The target is a Barstar (barnase inhibitor) domain-containing protein from Pseudonocardiaceae.

Target sequence: MSAADEQVKAAAEAAFARGAYPHLVNSRPTVDKASTLTAFAEALSFPDYFGHNLDALYDCLTDLSWLPPGEHVLIWPGSDALRKAEPKTYLAIRSVLSDAQRALGPSGRSAGSWRLTVVLPDA

Starting nanobody, numbered sequentially along the chain: EVQLVESGGGLVQAGGSLRLFCAASGFTSRIIFGAWLRQAPGKRREWVALIFPNGSTLYADSVKDRFTISRDNAKNTVSLQMNSLKPEDTAIYFCARGDPHVPPLWGQGTQVTVSS

Computed backbone of the complex, before any changes:
């Protein structure tokens, strides 16, 4: 049994315990921008109008209105694959994730009934 | 009020099989996020199986290769196929589900008893 699998289970269990909604990025290997954006869209059920770029990613991540109100936990166990294959893309996506989490946080510009928490079991 | 109903529990001999079902009332199926948990007397509730909205699954090591979680969005159900049952699997099994616009819910539980 891999350490990453244990951390995914632990993150999902912790989310359930606090009434949050876990989402797993696991539909495909995240090895470039396109595959990673698609995997995120599938994990969080992005609307069909998702534009498949970083600005669209930020907009969807800070909206979340198609999902129930509450905390949504995005679990990305394959992030190291992107970091190794396309380190600049990895850093750009990490920045968007961090910015979205902050925007939805208590002091953020999009503060409200939705929260985003990102978990990287393989980091 | 939205409620989850577990069914399919019962008494079974070791080595046997059961299939549990979890049906929701009060909301329509959209994206199914589901889980099965169990609790034996005097023990903490433990995760058994999880199915994510994108179809990915995870299993507790103690049930891996013996249990299979699945869902049927058309029937708005989540199920758990339990094969090669052992006395250690005796517990109350709970379903947990989440749909858009409804918080995650827990069912009332269904008893599974595996006799040796």
């Amino acid at each position: 049994m891999s350490a990453a699998d244990e951390q995914v289970k632990a993150a999902a269990e912790a989310a359930f315990a606090r009434g949050a909604y876990p989402h797993l990025v696991n539909s495909r290997p995240t090895v470039d921008k396109a595959s990673t954006l698609t995997a995120f869209a599938e994990a969080l059920s992005f609307p069909d109008y998702f534009g498949h770029n970083l600005d669209a990613l930020y907009d969807c991540l800070t909206d979340l209105s198609w999902l129930p109100p509450g905390e949504h936990v995005l679990i990305w166990p394959g992030s190291d694959a992107l970091r190794k294959a396309e380190p600049k893309t990895y850093l750009a996506i990490r920045s968007v994730l961090s910015d979205a989490q902050r925007a939805l946080g208590p002091s953020g510009r999009s503060a409200g009934s939705w929260r985003l928490t990102v978990v990287l079991p393989d980091a | 009020e939205v409620q989850l109903v577990e069914s399919g529990g019962g008494l079974v001999q070791a080595g046997g099989s059961l299939r549990l079902f979890c049906a929701a009332s009060g909301f329509t199926s959209r994206i199914i996020f589901g889980a099965w948990l169990r609790q034996a007397p005097g023990k903490r509730r433990e995760w058994v199986a999880l199915i994510f909205p994108n179809g990915s699954t995870l299993y507790a090591d103690s049930v891996k290769d013996r249990f299979t979680i699945s869902r049927d969005n058309a029937k708005n159900t989540v199920s758990l196929q339990m094969n090669s049952l052992k006395p250690e699997d005796t517990a109350i099994y709970f379903c947990a589900r989440g749909d858009p616009h409804v918080p995650p819910l827990w069912g009332q539980g269904t008893q599974v008893t595996v006799s040796s």

Every structure and outcome here is computed, with no affinity measurements behind it.

The first candidate makes the substitutions F52L/S56G/Y59D in the nanobody's CDR2, and computed binding goes down. In the starting design, F52 rests against the target's A12, P22, H23 and L24, while S56 only grazes L24 and N26, and Y59 has no consistent partner. The model cannot place the altered nanobody with confidence. Losing the broad aromatic ring is a plausible cause, but with three changes at once the blame is uncertain.

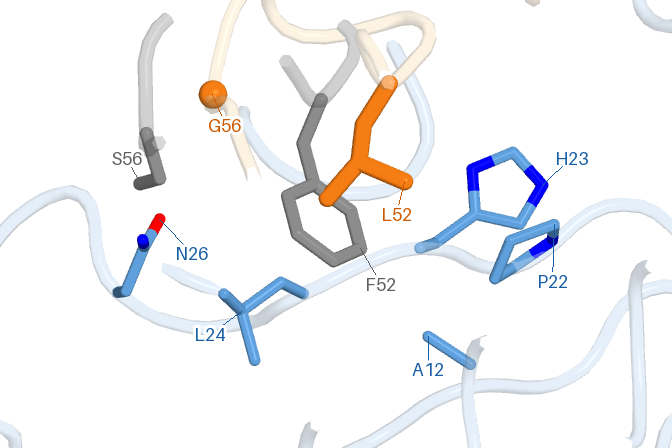
F52L and S56G near target A12, P22, H23, L24 and N26, with old side chains in gray, new ones in orange and target residues in blue. Dashes in these pictures mark polar contacts in a single prediction; the text follows the consensus of the predictions, so the two can differ.

Y59K, on its own in the starting design, weakens the modelled interaction. The tyrosine has no stable contact, and the lysine merely brushes the target's K9. Bringing like charges together could be unfavorable, though so faint a contact explains little.

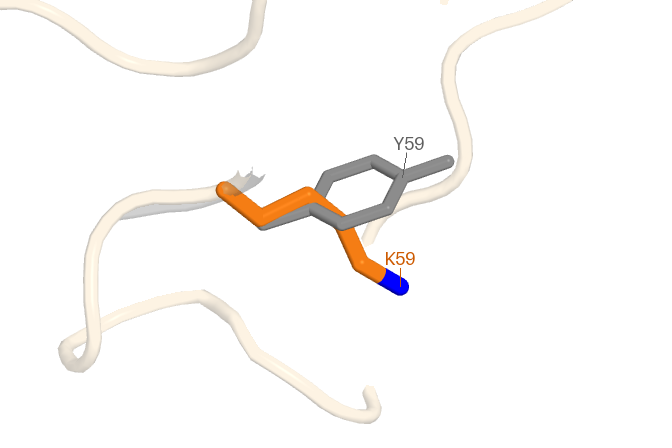
Y59K, with no target residue near enough to draw.

With A96W/P103L/P104M in CDR3, the nanobody is less likely to bind, by the model. Its small A96 originally sits against F16 on a target helix, P104 skims the target's G19, and P103 makes no lasting contact. No reliable pose emerges afterward. A tryptophan may be too bulky for the space beside F16, although replacing two prolines could also reshape the loop.

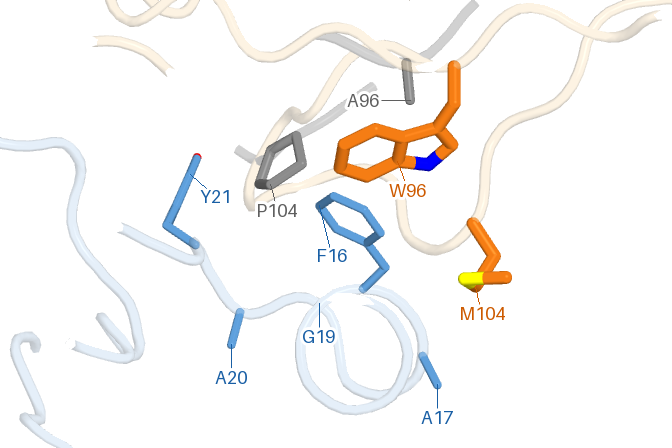
A96W and P104M beside target F16, A17, G19, A20 and Y21.

Next comes F33L/L50H/Y59M, and computed binding falls sharply. In CDR1, F33 had been lying against the target's F16 and P22. In CDR2, L50 had a light touch on A12, and Y59 had no regular contact. Again the model finds no pose it trusts. A smaller side chain at 33 and a more polar one at 50 might both disturb this nonpolar patch, but their effects cannot be separated.

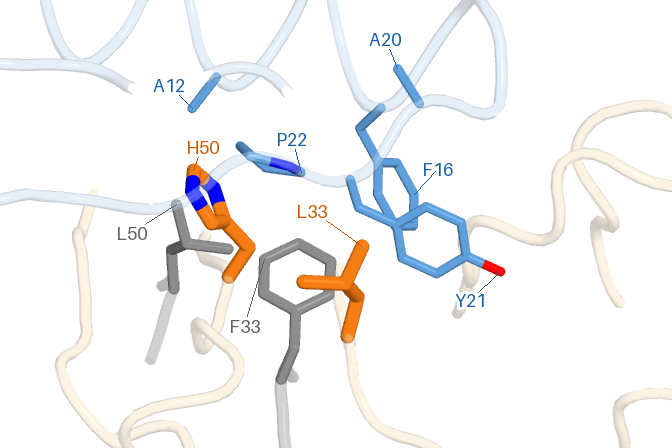
F33L and L50H with target A12, F16, A20, Y21 and P22.

The CDR3 substitution P100G makes the modelled interaction stronger. The proline has no dependable contact, whereas the glycine's backbone forms a hydrogen bond to the target's Y21. Proline restricts the chain and lacks an amide hydrogen, so removing it probably lets the loop present its backbone to the target. This becomes the best design so far.

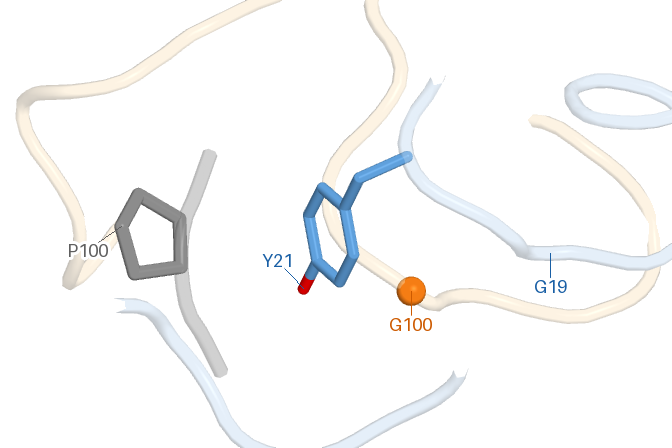
P100G near target G19 and Y21, with the old binder overlaid on the new pose.

Adding F33Q in CDR1 sends computed binding up by a large margin. The phenylalanine lay against the target's F16 and P22. Glutamine keeps contact with F16, reaches Y21 and makes a hydrogen bond to the backbone of A20. The likely advantage is a side chain that can both pack and hydrogen bond, which a phenyl ring cannot do in the same way.

The surrounding contacts rearrange too. The nanobody's I32 settles against target Y21 and P68, and its L50 against A12. Meanwhile I31 leaves target L67, F52 leaves H23, and N54 loses its hydrogen bond to the L24 backbone. The best design so far now carries F33Q/P100G.

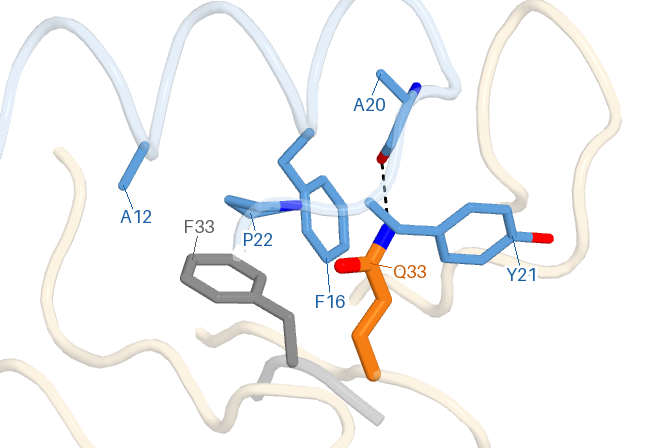
F33Q among target A12, F16, A20, Y21 and P22.

On that background, P103G makes the nanobody much less likely to bind, by the model. The CDR3 proline has no steady partner, and the glycine only skims the target's A17, R18 and G19, while the nanobody's F52 regains H23. These contacts do not account for the drop. One possibility is that a loop already containing G98 and G100 becomes too flexible.

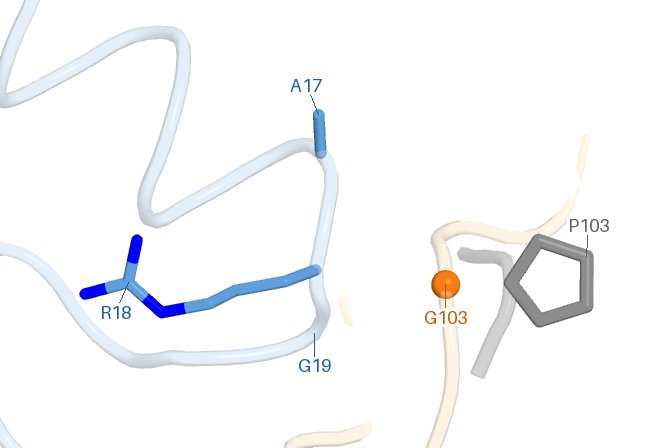
P103G next to target A17, R18 and G19.

The candidate G98P/P103G/P104M, also built on F33Q/P100G, strengthens the modelled interaction. Where G98 just brushed the target's F16 and Y21, P98 fits against F16, G19, A20 and Y21. M104 takes over the old proline's contacts with F16 and A17, and G103 passes lightly by R18 and G19. Elsewhere, the nanobody's Q33 leaves F16 and gains a hydrogen bond to the target's P22 backbone, and F52 returns to H23. Its I32 lets go of Y21 and P68, and S29 picks up P68.

P103G alone lowered computed binding, so its effect evidently depends on its neighbors. A proline at 98 may restore stiffness while adding a nonpolar surface, but no candidate tests it separately. All three substitutions join the best design so far.

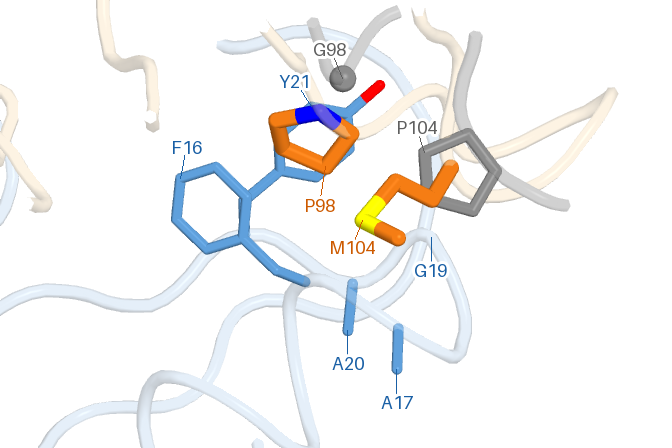
G98P and P104M against target F16, A17, G19, A20 and Y21.

Computed binding drops steeply with A35M/N54P/D99S. In CDR2, N54 had been hydrogen bonding to the target's L24 backbone and N26 while resting on A43. Proline does none of this and touches target S27 instead. M35 in CDR1 still meets F16, as the alanine did, and S99 in CDR3 loses the aspartate's faint contact with G19 and Y21. The nanobody's S29, L50 and P98 also part from target P68, A12 and G19, respectively. The missing hydrogen bonds are a reasonable suspect, though crowding by the methionine could contribute.

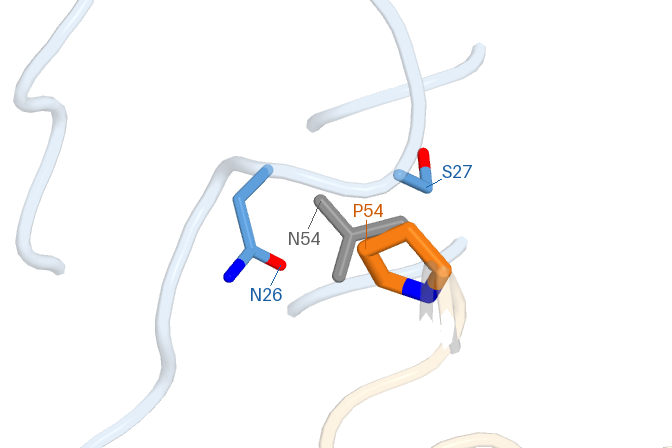
N54P near target N26 and S27, with the old binder superimposed on the new pose.

G100F leaves the design less likely to bind, by the model. In the best design so far, this CDR3 glycine hydrogen bonds through its backbone to both the target's Y21 and the backbone of G19. Phenylalanine keeps the Y21 bond and adds packing against target P69, G70 and G112, but the G19 bond disappears. The nanobody's Q33 also gains contact with F16 and P22, and its P53 with H23. More contact is not enough here, which suggests that the backbone geometry glycine allows matters more.

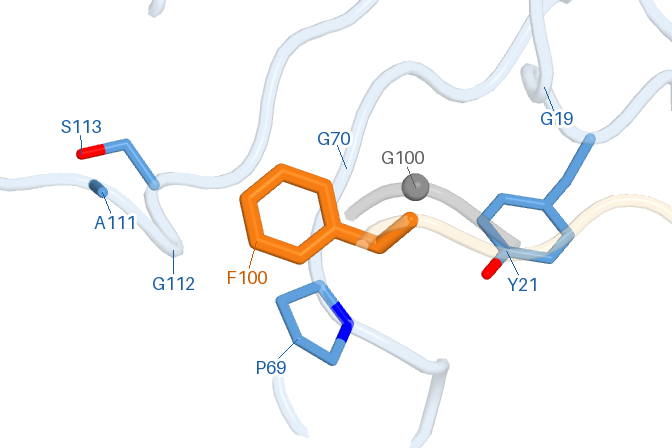
G100F with target G19, Y21, P69, G70 and G112.

Y59K is tried again, now on the best design so far, and computed binding stays about the same. This time the tyrosine grazes the target's K9 and the lysine has no persistent contact. The position seems peripheral, and a substitution that cost something in the starting design is tolerated here. The tyrosine stays.

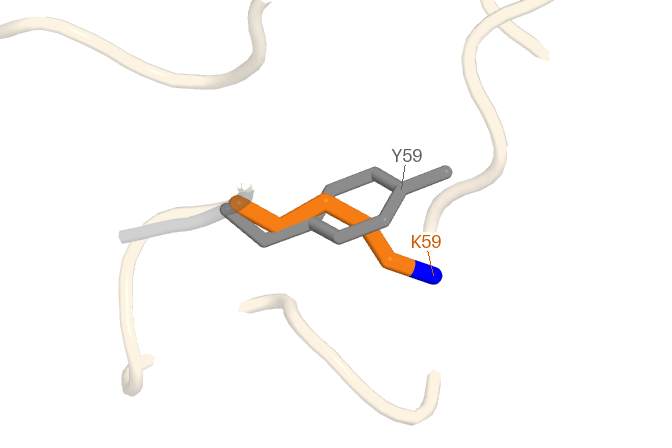
Y59K, with no target residue within drawing distance.

With D99E in CDR3, the modelled interaction gets weaker. Both acids make only glancing contact with the target's G19 and Y21, so the contacts offer no explanation. The shorter aspartate may support the loop's own shape better.

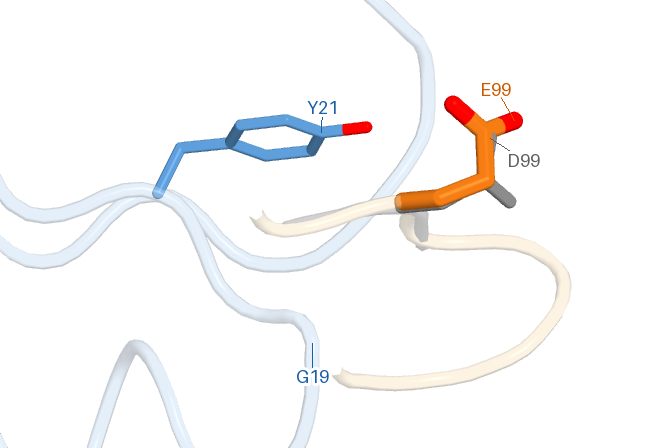
D99E beside target G19 and Y21.

Computed binding goes down with N54S. The CDR2 asparagine's hydrogen bonds to the target's L24 backbone and N26 vanish, along with its packing on A43, and serine only comes loosely alongside L24, E42 and A43. New contacts from the nanobody's Q33 to F16 and P22, and from P53 to H23, do not make up the difference. Asparagine's amide can both donate and accept hydrogen bonds, and it appears to span a gap that neither serine nor proline can.

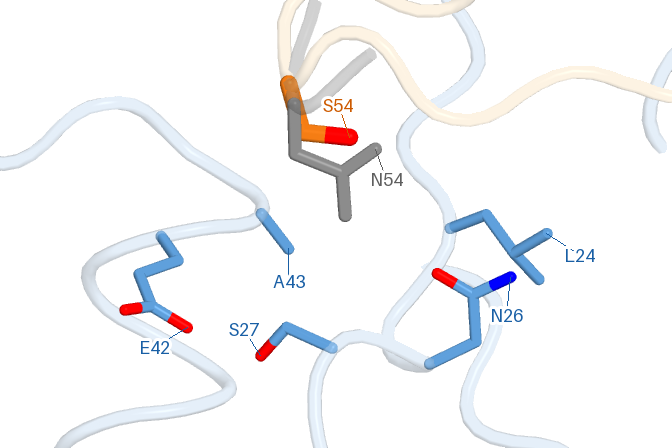
N54S near target L24, N26, S27, E42 and A43.

A35S in CDR1 makes the modelled interaction far weaker. The alanine's methyl group sits against the target's F16, but serine holds no stable contact and the whole pose shifts. The nanobody's Q33 loses both Y21 and its hydrogen bond to the P22 backbone, and S29 comes off P68. A hydroxyl is probably costly to bury beside an aromatic ring. Since the earlier candidate containing M35 also fared poorly, this spot may need to be small as well as nonpolar.

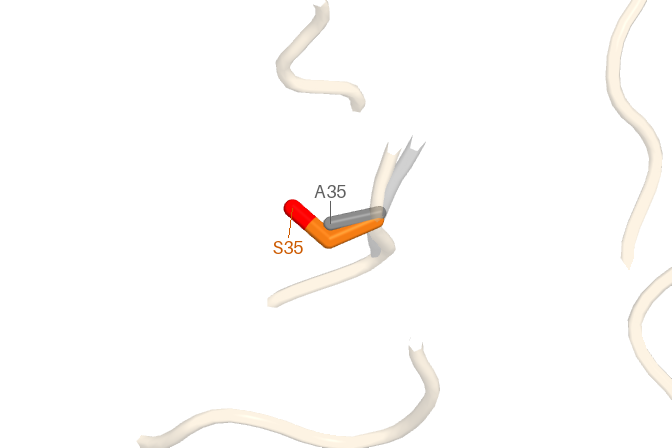
A35S, with the old binder laid over the new pose and no target residue close enough to show.

One position earlier, G34S leaves computed binding essentially unchanged. Glycine and serine alike make only marginal contact with the target's F16. The nanobody's Q33 gains packing on P22 and a hydrogen bond to H23, and S56 meets L24, while L50 loses F16. These shifts may roughly cancel, and the glycine is kept.

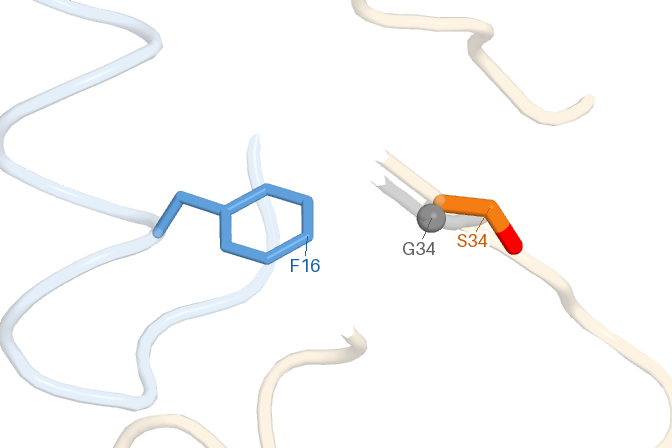
G34S next to target F16.

The CDR2 candidate F52I/P53F/S56W is far less likely to bind, by the model. Isoleucine keeps F52's contacts with the target's P22 and H23 but gives up A12 and L24. F53 presses against H23, L67 and P68, and W56 against V8 and L24, where the original residues touched the target only lightly. Elsewhere, the nanobody's S29 loses P68, L50 loses A12, and Q33 loses its bond to the P22 backbone. The added bulk may pry the nanobody out of its seat, and the ring at 52 may be missed as well.

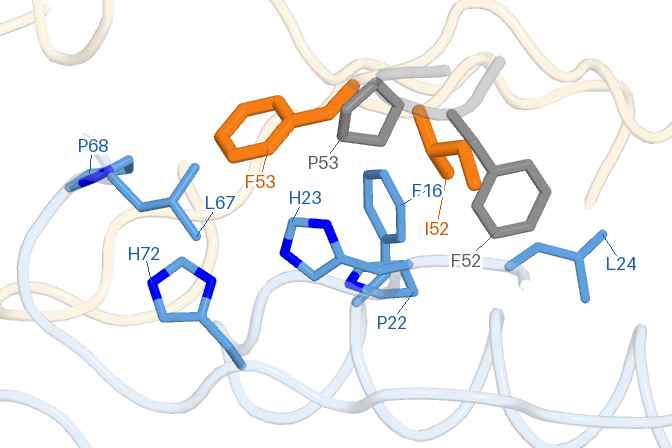
F52I and P53F with target F16, P22, H23, L24, L67 and P68.

Q33E/G34V/S56I lowers computed binding. In CDR1, glutamate keeps the glutamine's contact with the target's Y21, adds F16 and P22, and hydrogen bonds to H23, but the bond to the P22 backbone is gone. V34 barely reaches F16, like the glycine before it, while I56 in CDR2 sits more firmly on L24 and N26 than serine did. The nanobody's I32 replaces S29 at target P68, and L50 leaves A12. A charged glutamate cannot donate a hydrogen bond to a backbone carbonyl, which could explain the loss, though the other substitutions may share responsibility.

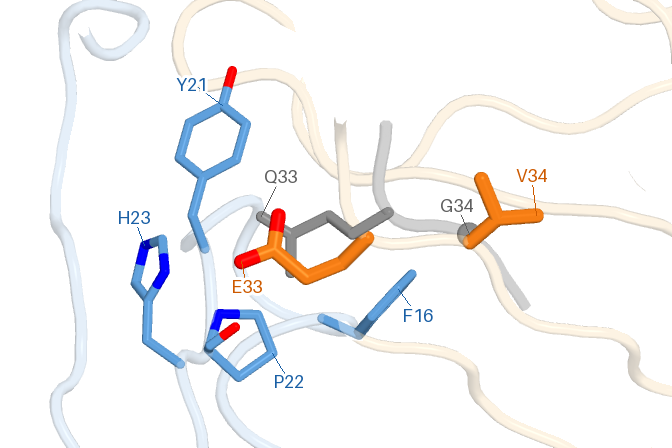
Q33E and G34V near target F16, Y21, P22 and H23.

The best design overall carries F33Q/G98P/P100G/P103G/P104M. Its predicted binding is far stronger than that of the starting nanobody, and the model is confident in its interface.

Final sequence: EVQLVESGGGLVQAGGSLRLFCAASGFTSRIIQGAWLRQAPGKRREWVALIFPNGSTLYADSVKDRFTISRDNAKNTVSLQMNSLKPEDTAIYFCARPDGHVGMLWGQGTQVTVSS

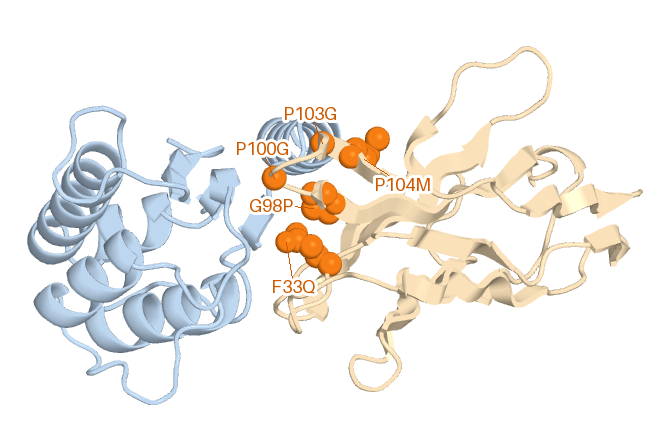
The final complex, with the target in pale blue, the nanobody in pale orange and side chains that differ from the start as orange spheres.

The predictions favor a binder that surrounds the target's F16 with close-fitting, largely nonpolar side chains, here A35, W47, L50, P98 and M104. Alanine at 35 looks especially important. The ring of the binder's F52 bridges target A12 and the P22 to L24 strand, while L58 covers V8 and K9. Around this core, the model prefers hydrogen bonds to the target's exposed backbone: glutamine at 33 for P22, asparagine at 54 for L24 and nearby N26, and glycine at 100 for G19 and nearby Y21.

The predictions argue against a hydroxyl at binder position 35, a shorter side chain at 54, a longer acid at 99, and proline or phenylalanine at 100. Glycine at 103 is favored only together with P98 and M104. Candidates that add large side chains at 35, 53, 56 or 96 all lose computed binding, though always in combination with other changes. By the model, this target rewards a snug fit and well-placed hydrogen bonds more than extra bulk.